The starting design was a 94-residue minibinder modelled with two helices against its target, an RNA polymerase alpha subunit C-terminal domain-containing protein from Cytophagaceae.

Target sequence: MQNPKIMAECILKSDAQSQAWYKEQISLLDPLILALGLSQPALRALVNLEVSNVSDLKRLNKETIYNSHGIGPKAYRKLETLF

Starting binder: SKAKRNMINFIMSDYEALMDDLVDDLDELPIEDVILHAQNNFINTLSQLAGISPFSKKEMKEFVKIAKKKDKKAFRKFMEEKKKKFEKLLEAVL

A model of the two together, with the target as the first chain:
């Protein structure tokens, strides 16, 4: 199977293969992150940042998270509860 | 085509979620932060998904004027009108 991450980075992220890849990656996120009730754009942004669990989240530069496409102020406030 | 309809539906679902976030932000954040997050989150996310921007330069100026009013009802109405325009644009170019 081709690497869907490469396709997501090089092709429009809205095609069906990209949609399926993001759905799978999102389902693998830490339940503590999933429990925050983030919208789909924010969840995909976490996948793009290679965040899988709370430890990954805590290690990232917070300015990087704050400026990420898909993570708006509402999503950021929810994520802050896990910092 | 079916694939293009699927892509458009996906893009427009994100538009709706990001619009709802901006409407919420309007009451909760200083206008400068609302504008920053519209640029960094709303516009950039949708541009990456669609290959075209949801707002022209002129529409971004209109967005700023409407957002400065701090009137959620007027702001949502503006965003809903641009949503319809954006979907029609996607139908034409995808």
């Amino acid at each position: 199977m081709q690497n869907p991450k490469i396709m997501a980075e090089c092709i429009l992220k809205s095609d069906a293969q990209s949609q399926a890849w993001y759905k799978e990656q999102i389902s693998l996120l830490d339940p503590l992150i999933l429990a925050l009730g983030l919208s789909q754009p924010a969840l995909r942004a976490l996948v793009n940042l290679e965040v899988s669990n709370v430890s990954d989240l805590k290690r990232l530069n917070k300015e990087t998270i704050y400026n990420s496409h898909g993570i708006g102020p509402k999503a950021y406030r929810k994520l802050e509860t896990l910092f | 085509s079916k694939a293009k309809r699927n892509m458009i539906n996906f893009i427009m679902s994100d538009y709706e979620a990001l619009m709802d976030d901006l409407v919420d932000d309007l009451d909760e954040l200083p206008i400068e932060d609302v504008i920053l997050h519209a640029q960094n989150n709303f516009i950039n996310t949708l541009s990456q998904l669609a290959g075209i921007s949801p707002f022209s330069k002129k529409e971004m100026k209109e967005f700023v004027k409407i957002a400065k009013k701090k009137d959620k009802k007027a702001f949502r109405k503006f965003m809903e009108e641009k949503k319809k325009k954006f979907e029609k644009l996607l139908e034409a170019v995808l």

Binder helix 1 ran from target S14 and Q19, past P41 and R44, to P73, K74 and R77, pairing acidic side chains with the basic ones. Helix 2 covered target Y66 and the loop from H69 to G72. All structures and binding effects here, however plausible, are predictions and were never measured. Each candidate was built on the baseline, meaning the best design up to that point.

## Candidate 1

D14E, L18A and N41Y came together. D14 had formed a salt bridge with target R44, L18 had rested on target P41, and N41 had hydrogen-bonded to the target backbone at G70 and I71. The changes were expected to weaken binding greatly. No reliable pose emerged, perhaps because tyrosine crowded the loop while alanine removed packing.

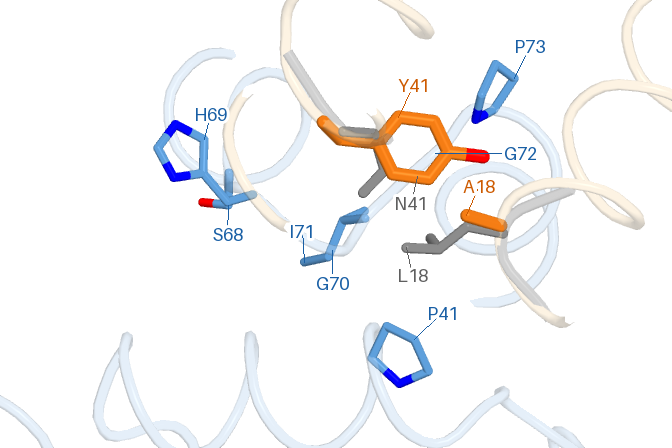
N41Y and L18A overlaid on the earlier pose near target P41 and G70, with old side chains gray, new ones orange and target residues blue. Dashes in these pictures mark polar contacts in a single prediction; the text counts only contacts that most of the models share.

## Candidate 2

E28K and L49E replaced a salt bridge to target R77 and a leucine lying against target K13 and S14. Predicted affinity rose sharply, and this became the baseline. Oddly, K28 put a positive charge beside target R77, and E49 had no stable partner. The gain may have come from resettling, since binder L18 now reached target G70, and D21 met target G72 and the K74 backbone, although hydrogen bonds were lost elsewhere.

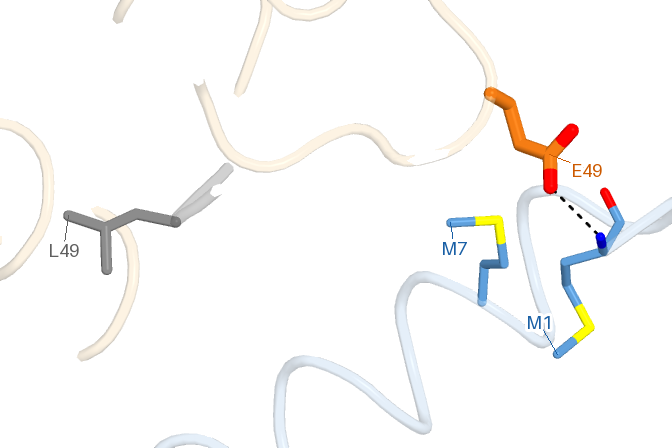
L49E near target M1 and M7, with the old binder overlaid on the new pose.

## Candidate 3

N41S and Q48H altered an asparagine bonded to the target G70 backbone and a glutamine by then without a steady partner. The modelled effect was strongly detrimental. S41 merely leaned on target G70, H48 grazed the target, and binder D21 lost its backbone hydrogen bonds. Serine may have been too short to replace asparagine.

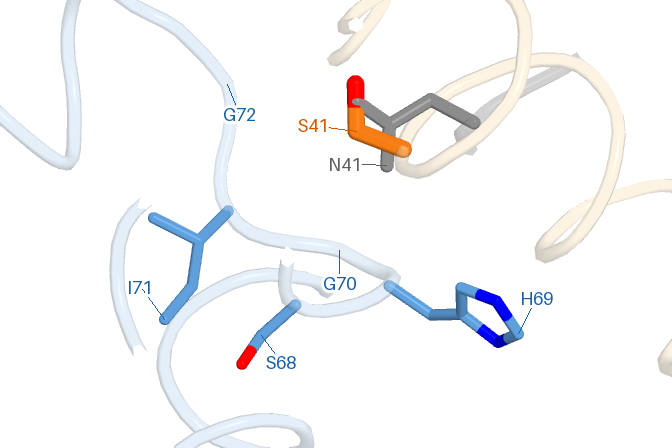
N41S beside the target loop from S68 to G72.

## Candidate 4

Next were N40D and E49W. N40 had hydrogen-bonded to target N67 and H69, while E49 was unengaged. All told, the variant was predicted to bind far more weakly. W49 found target S18 and Y22, but D40 only brushed target H69. Aspartate cannot donate a side-chain hydrogen bond as asparagine does, which may have contributed.

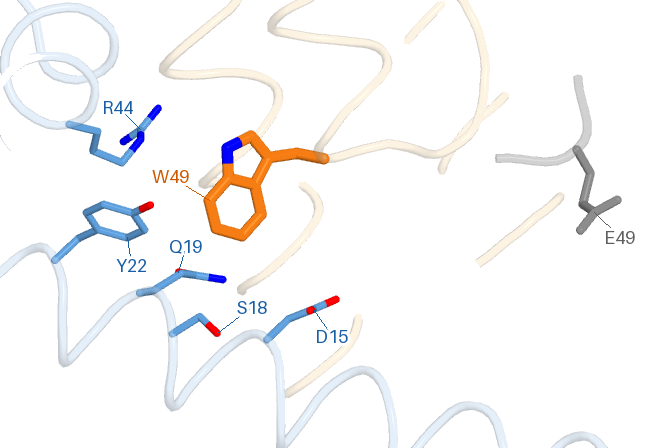
E49W near target S18 and Y22, with the old binder overlaid on the new pose.

## Candidate 5

Among A3L, D25L and E49F, only D25L replaced a firm contact, with target P73 and R77; A3 had just skimmed target L12. The set was computed to be highly unfavorable, and no dependable pose remained. Leucine beside the basic patch was one plausible cause.

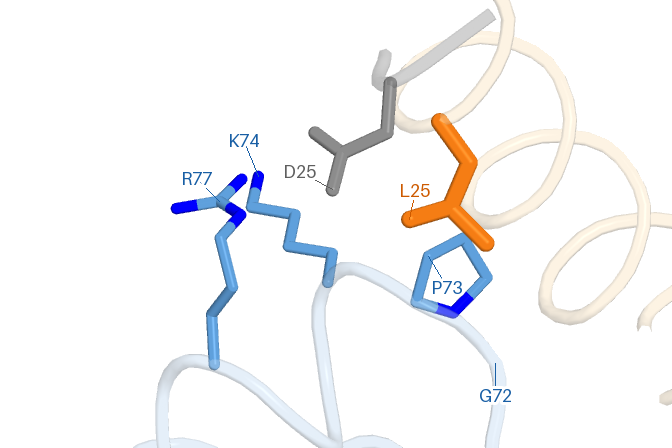
D25L overlaid on the earlier pose near target P73, K74 and R77.

## Candidate 6

I31S and D33S replaced a loop residue with no lasting target contact and an aspartate hydrogen-bonded to target Y66. The pair was expected to improve binding and was carried forward. Neither serine held the target, so the benefit was probably indirect: binder N6 regained a hydrogen bond to target Q19, and D21 and D25 made new contacts with target K74.

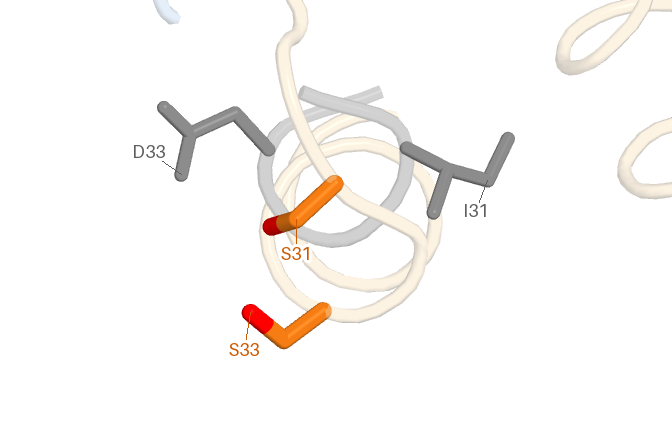
D33S and I31S, with the old binder overlaid on the new pose and no target residue near enough to draw.

## Candidate 7

L22I, Q39R and Q48S followed. Of the old residues, only Q48 had engaged the target, through a restored hydrogen bond to H69. Predicted affinity rose, and all three joined the baseline. I22 settled against target P73, R39 stayed free, and S48 made only glancing contact. Binder L18 and D21 regained target G70 and G72, suggesting a better seat for helix 1.

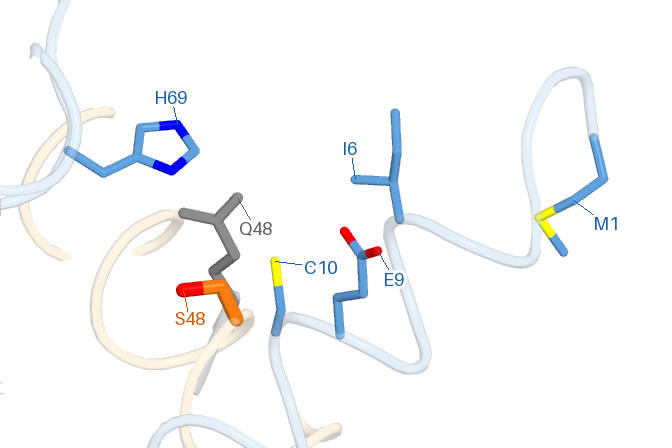
Q48S near target C10 and H69.

## Candidate 8

D21E lengthened an acid bonded to the target backbone at K74 and A75, and E49D shortened one now paired with target R44. The computed effect was detrimental. E21 still touched target K74 but lost the backbone bonds, and D49 lost the salt bridge. Aspartate often caps the start of a helix, so its exact reach may have mattered at position 21.

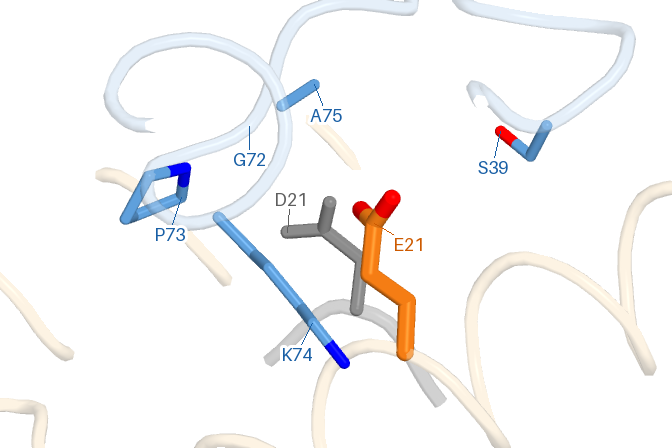
D21E beside target G72, K74 and A75.

## Candidate 9

N6Y, N41Y and T45S each replaced a hydrogen-bonding residue, partnered respectively with target Q19, the S68 backbone and the G70 backbone. Overall, the variant was predicted to bind much more weakly. It had no trustworthy pose, echoing candidate 1 and casting suspicion on their shared N41Y without isolating it.

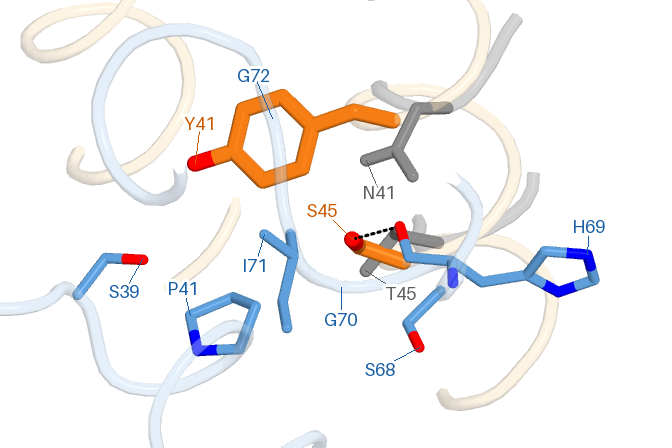
N41Y and T45S beside the target loop from S68 to G72.

## Candidate 10

N6F and F10W enlarged two residues at target Q19, where F10 had also touched target S14 and R44. The pair was neutral for predicted binding, so the baseline stood. F6 lay against target A16 and Q19, and W10 against target Q19 and R44. New packing may have offset the lost hydrogen bond.

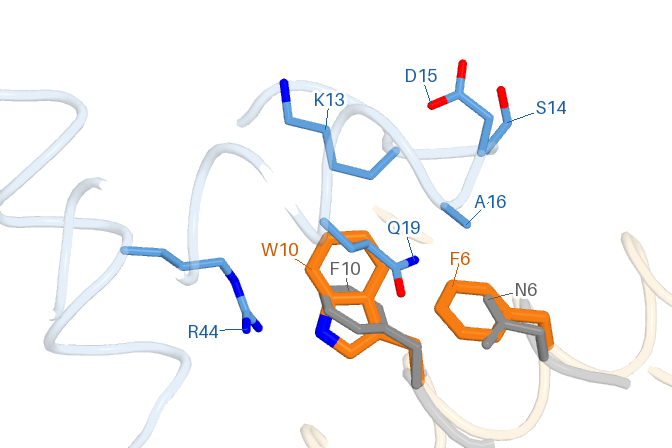
F10W and N6F near target A16, Q19 and R44.

## Candidate 11

D21A and L29V trimmed the acid bonded to target K74 and A75 and a leucine resting on target P73. They were expected to weaken binding. A21 scarcely reached target K74, V29 lost contact, and binder I22 and D25 came off target P73. As in candidate 8, losing D21 may have loosened this stretch of helix.

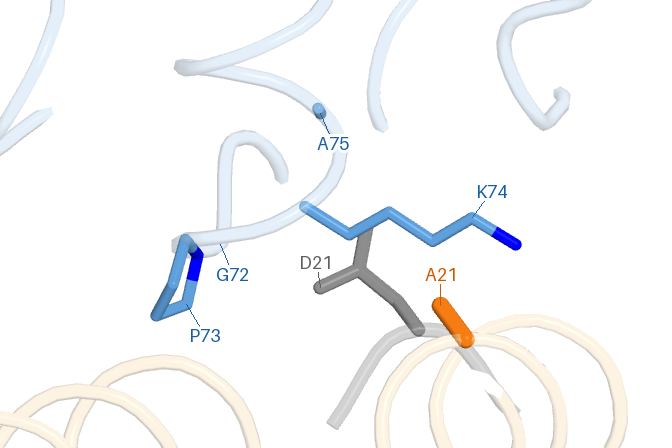
D21A beside target G72 through A75.

## Candidate 12

N6R, D25E and S48K altered the hydrogen bond to target Q19, the salt bridge to target R77 and a faint contact around target H69. Predicted affinity stayed level, and none was kept. E25 preserved the bridge while R6 and K48 hardly engaged, which probably explained the tie.

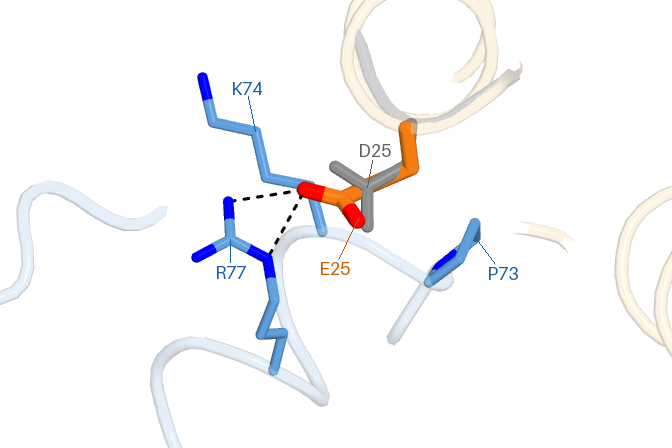
D25E beside target P73, K74 and R77.

## Candidate 13

F10E, I22L and S48D changed the ring on target S14, Q19 and R44, a contact with target P73, and the serine near target H69. The modelled effect was neutral, leaving the baseline in place. E10 paired with target R44, L22 kept target P73, and D48 hydrogen-bonded to target H69. Polar contacts may have compensated for the ring.

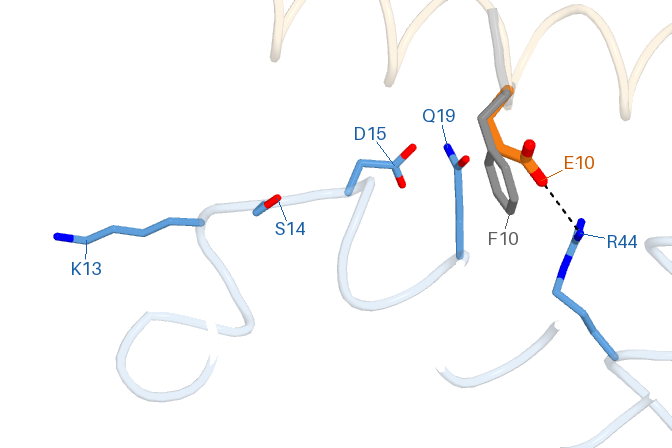
F10E near target S14, Q19 and R44.

## Candidate 14

D14G and E49M removed the acids paired with target R44; D14 had also touched target P41. On balance, the variant was predicted to bind no differently and was set aside. G14 only grazed target P41, and the M49 backbone bonded to target S14. Those salt bridges therefore seemed dispensable.

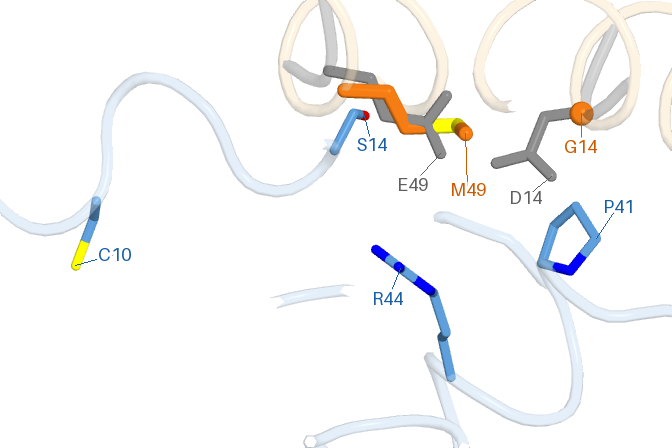
E49M and D14G near target S14, P41 and R44.

## Candidate 15

D24W, D25Q and H37R replaced the acids facing target K74 and R77 and a histidine contacting target Y66 and N67. The combination was very unfavorable for predicted binding and gave no credible pose. Removing negative charge while adding bulk and an arginine probably suited this basic surface poorly.

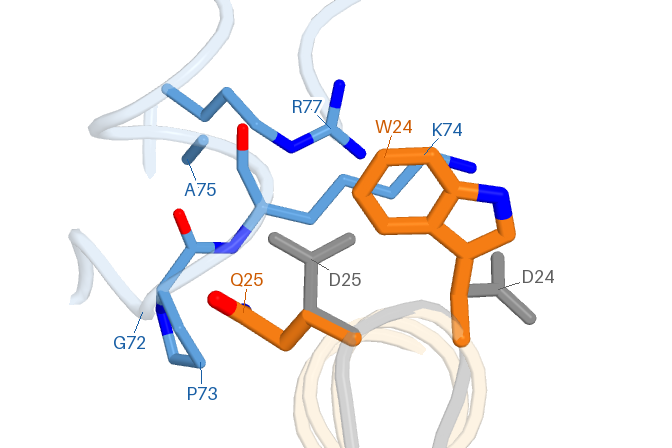
D24W and D25Q overlaid on the earlier pose near target K74 and R77.

## Candidate 16

D25S and V34I changed the acid on target P73, K74 and R77 and a valine just reaching target Y66. They were expected to leave binding as it was, and were not adopted. S25 hydrogen-bonded to target R77 and the K74 backbone, apparently standing in for the salt bridge, while I34 remained peripheral.

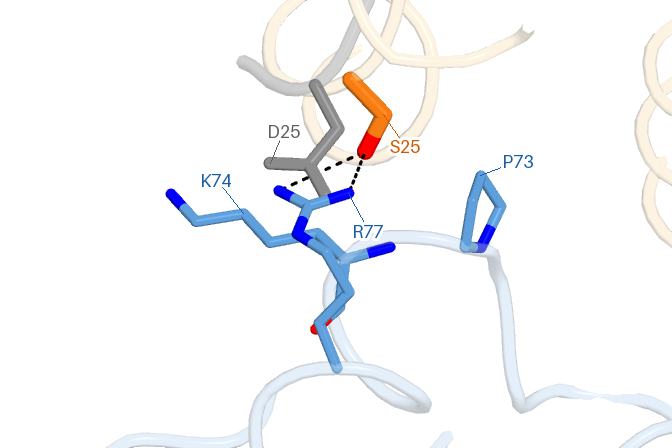
D25S beside target P73, K74 and R77.

## Candidate 17

H37N and N41H exchanged residues that had hydrogen-bonded to target N67 and the S68 backbone. Predicted affinity fell relative to the baseline. N37 stayed on target Y66 but lost its bond, whereas H41 bonded to the target backbone at S68 and I71. The contacts did not settle which change was responsible.

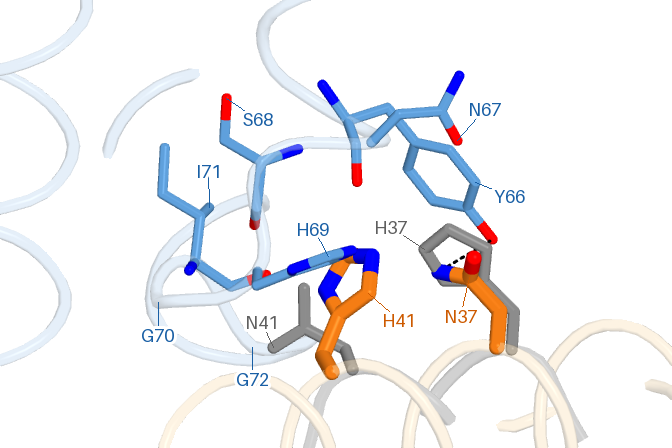
N41H and H37N along target Y66 through G72.

## Candidate 18

M7Q and A17P replaced a methionine skimming target S14 and D15 and an alanine on target P41. The computed effect was neutral, and neither was retained. Q7 stayed marginal and P17 kept the contact with target P41, seemingly tolerated despite proline's tendency to disrupt helices.

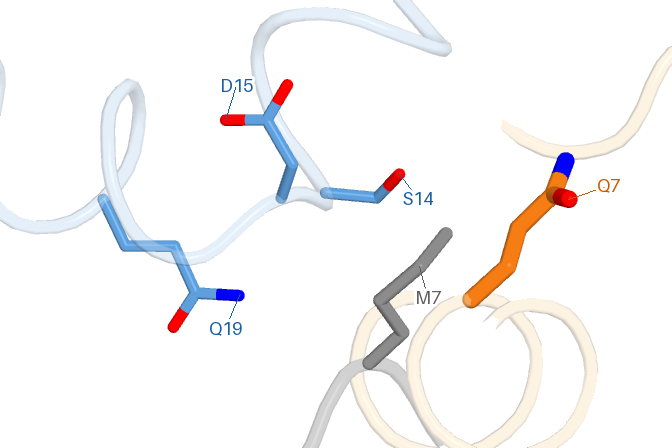
M7Q near target S14, D15 and Q19.

## The best design and what the target wants

Candidate 7 was the best overall, carrying E28K, I31S, D33S, L22I, Q39R, Q48S and L49E. It had a confidently modelled interface and was predicted to bind far better than the start.

Final binder: SKAKRNMINFIMSDYEALMDDIVDDLDKLPSESVILHARNNFINTLSSEAGISPFSKKEMKEFVKIAKKKDKKAFRKFMEEKKKKFEKLLEAVL

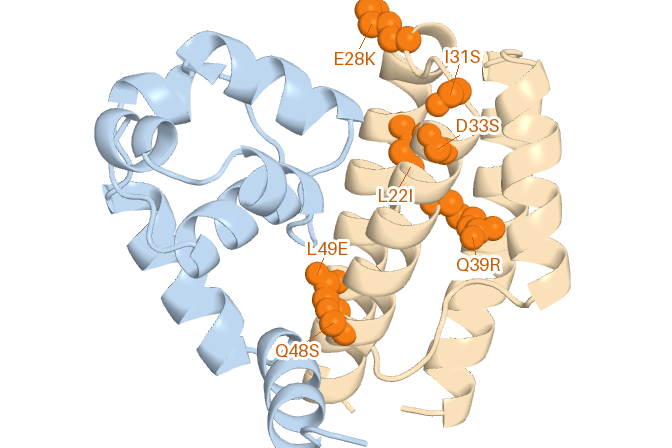
The final complex, with the target pale blue, the binder pale orange and side chains changed from the start as orange spheres.

The predictions favored a close fit along target Y66 to R77. On binder helix 1, that meant aspartate at 21 for the target K74 and A75 backbone, an acid at 24, and an acid or serine at 25. Aliphatic residues at binder 18, 22 and 29 covered target P41 and P73. On helix 2, the favored set was H37, N40, N41 and T45, polar residues able to hydrogen-bond in and around the target loop. Binder positions 6, 10 and 14, facing target Q19 and R44, were more forgiving.

The predictions disfavored variants that replaced binder D21 or N41, put aromatics at 41 or 49, or stripped the acids from both 24 and 25. Since changes always came in groups, these preferences remain inferences, and several retained changes made no steady target contact at all.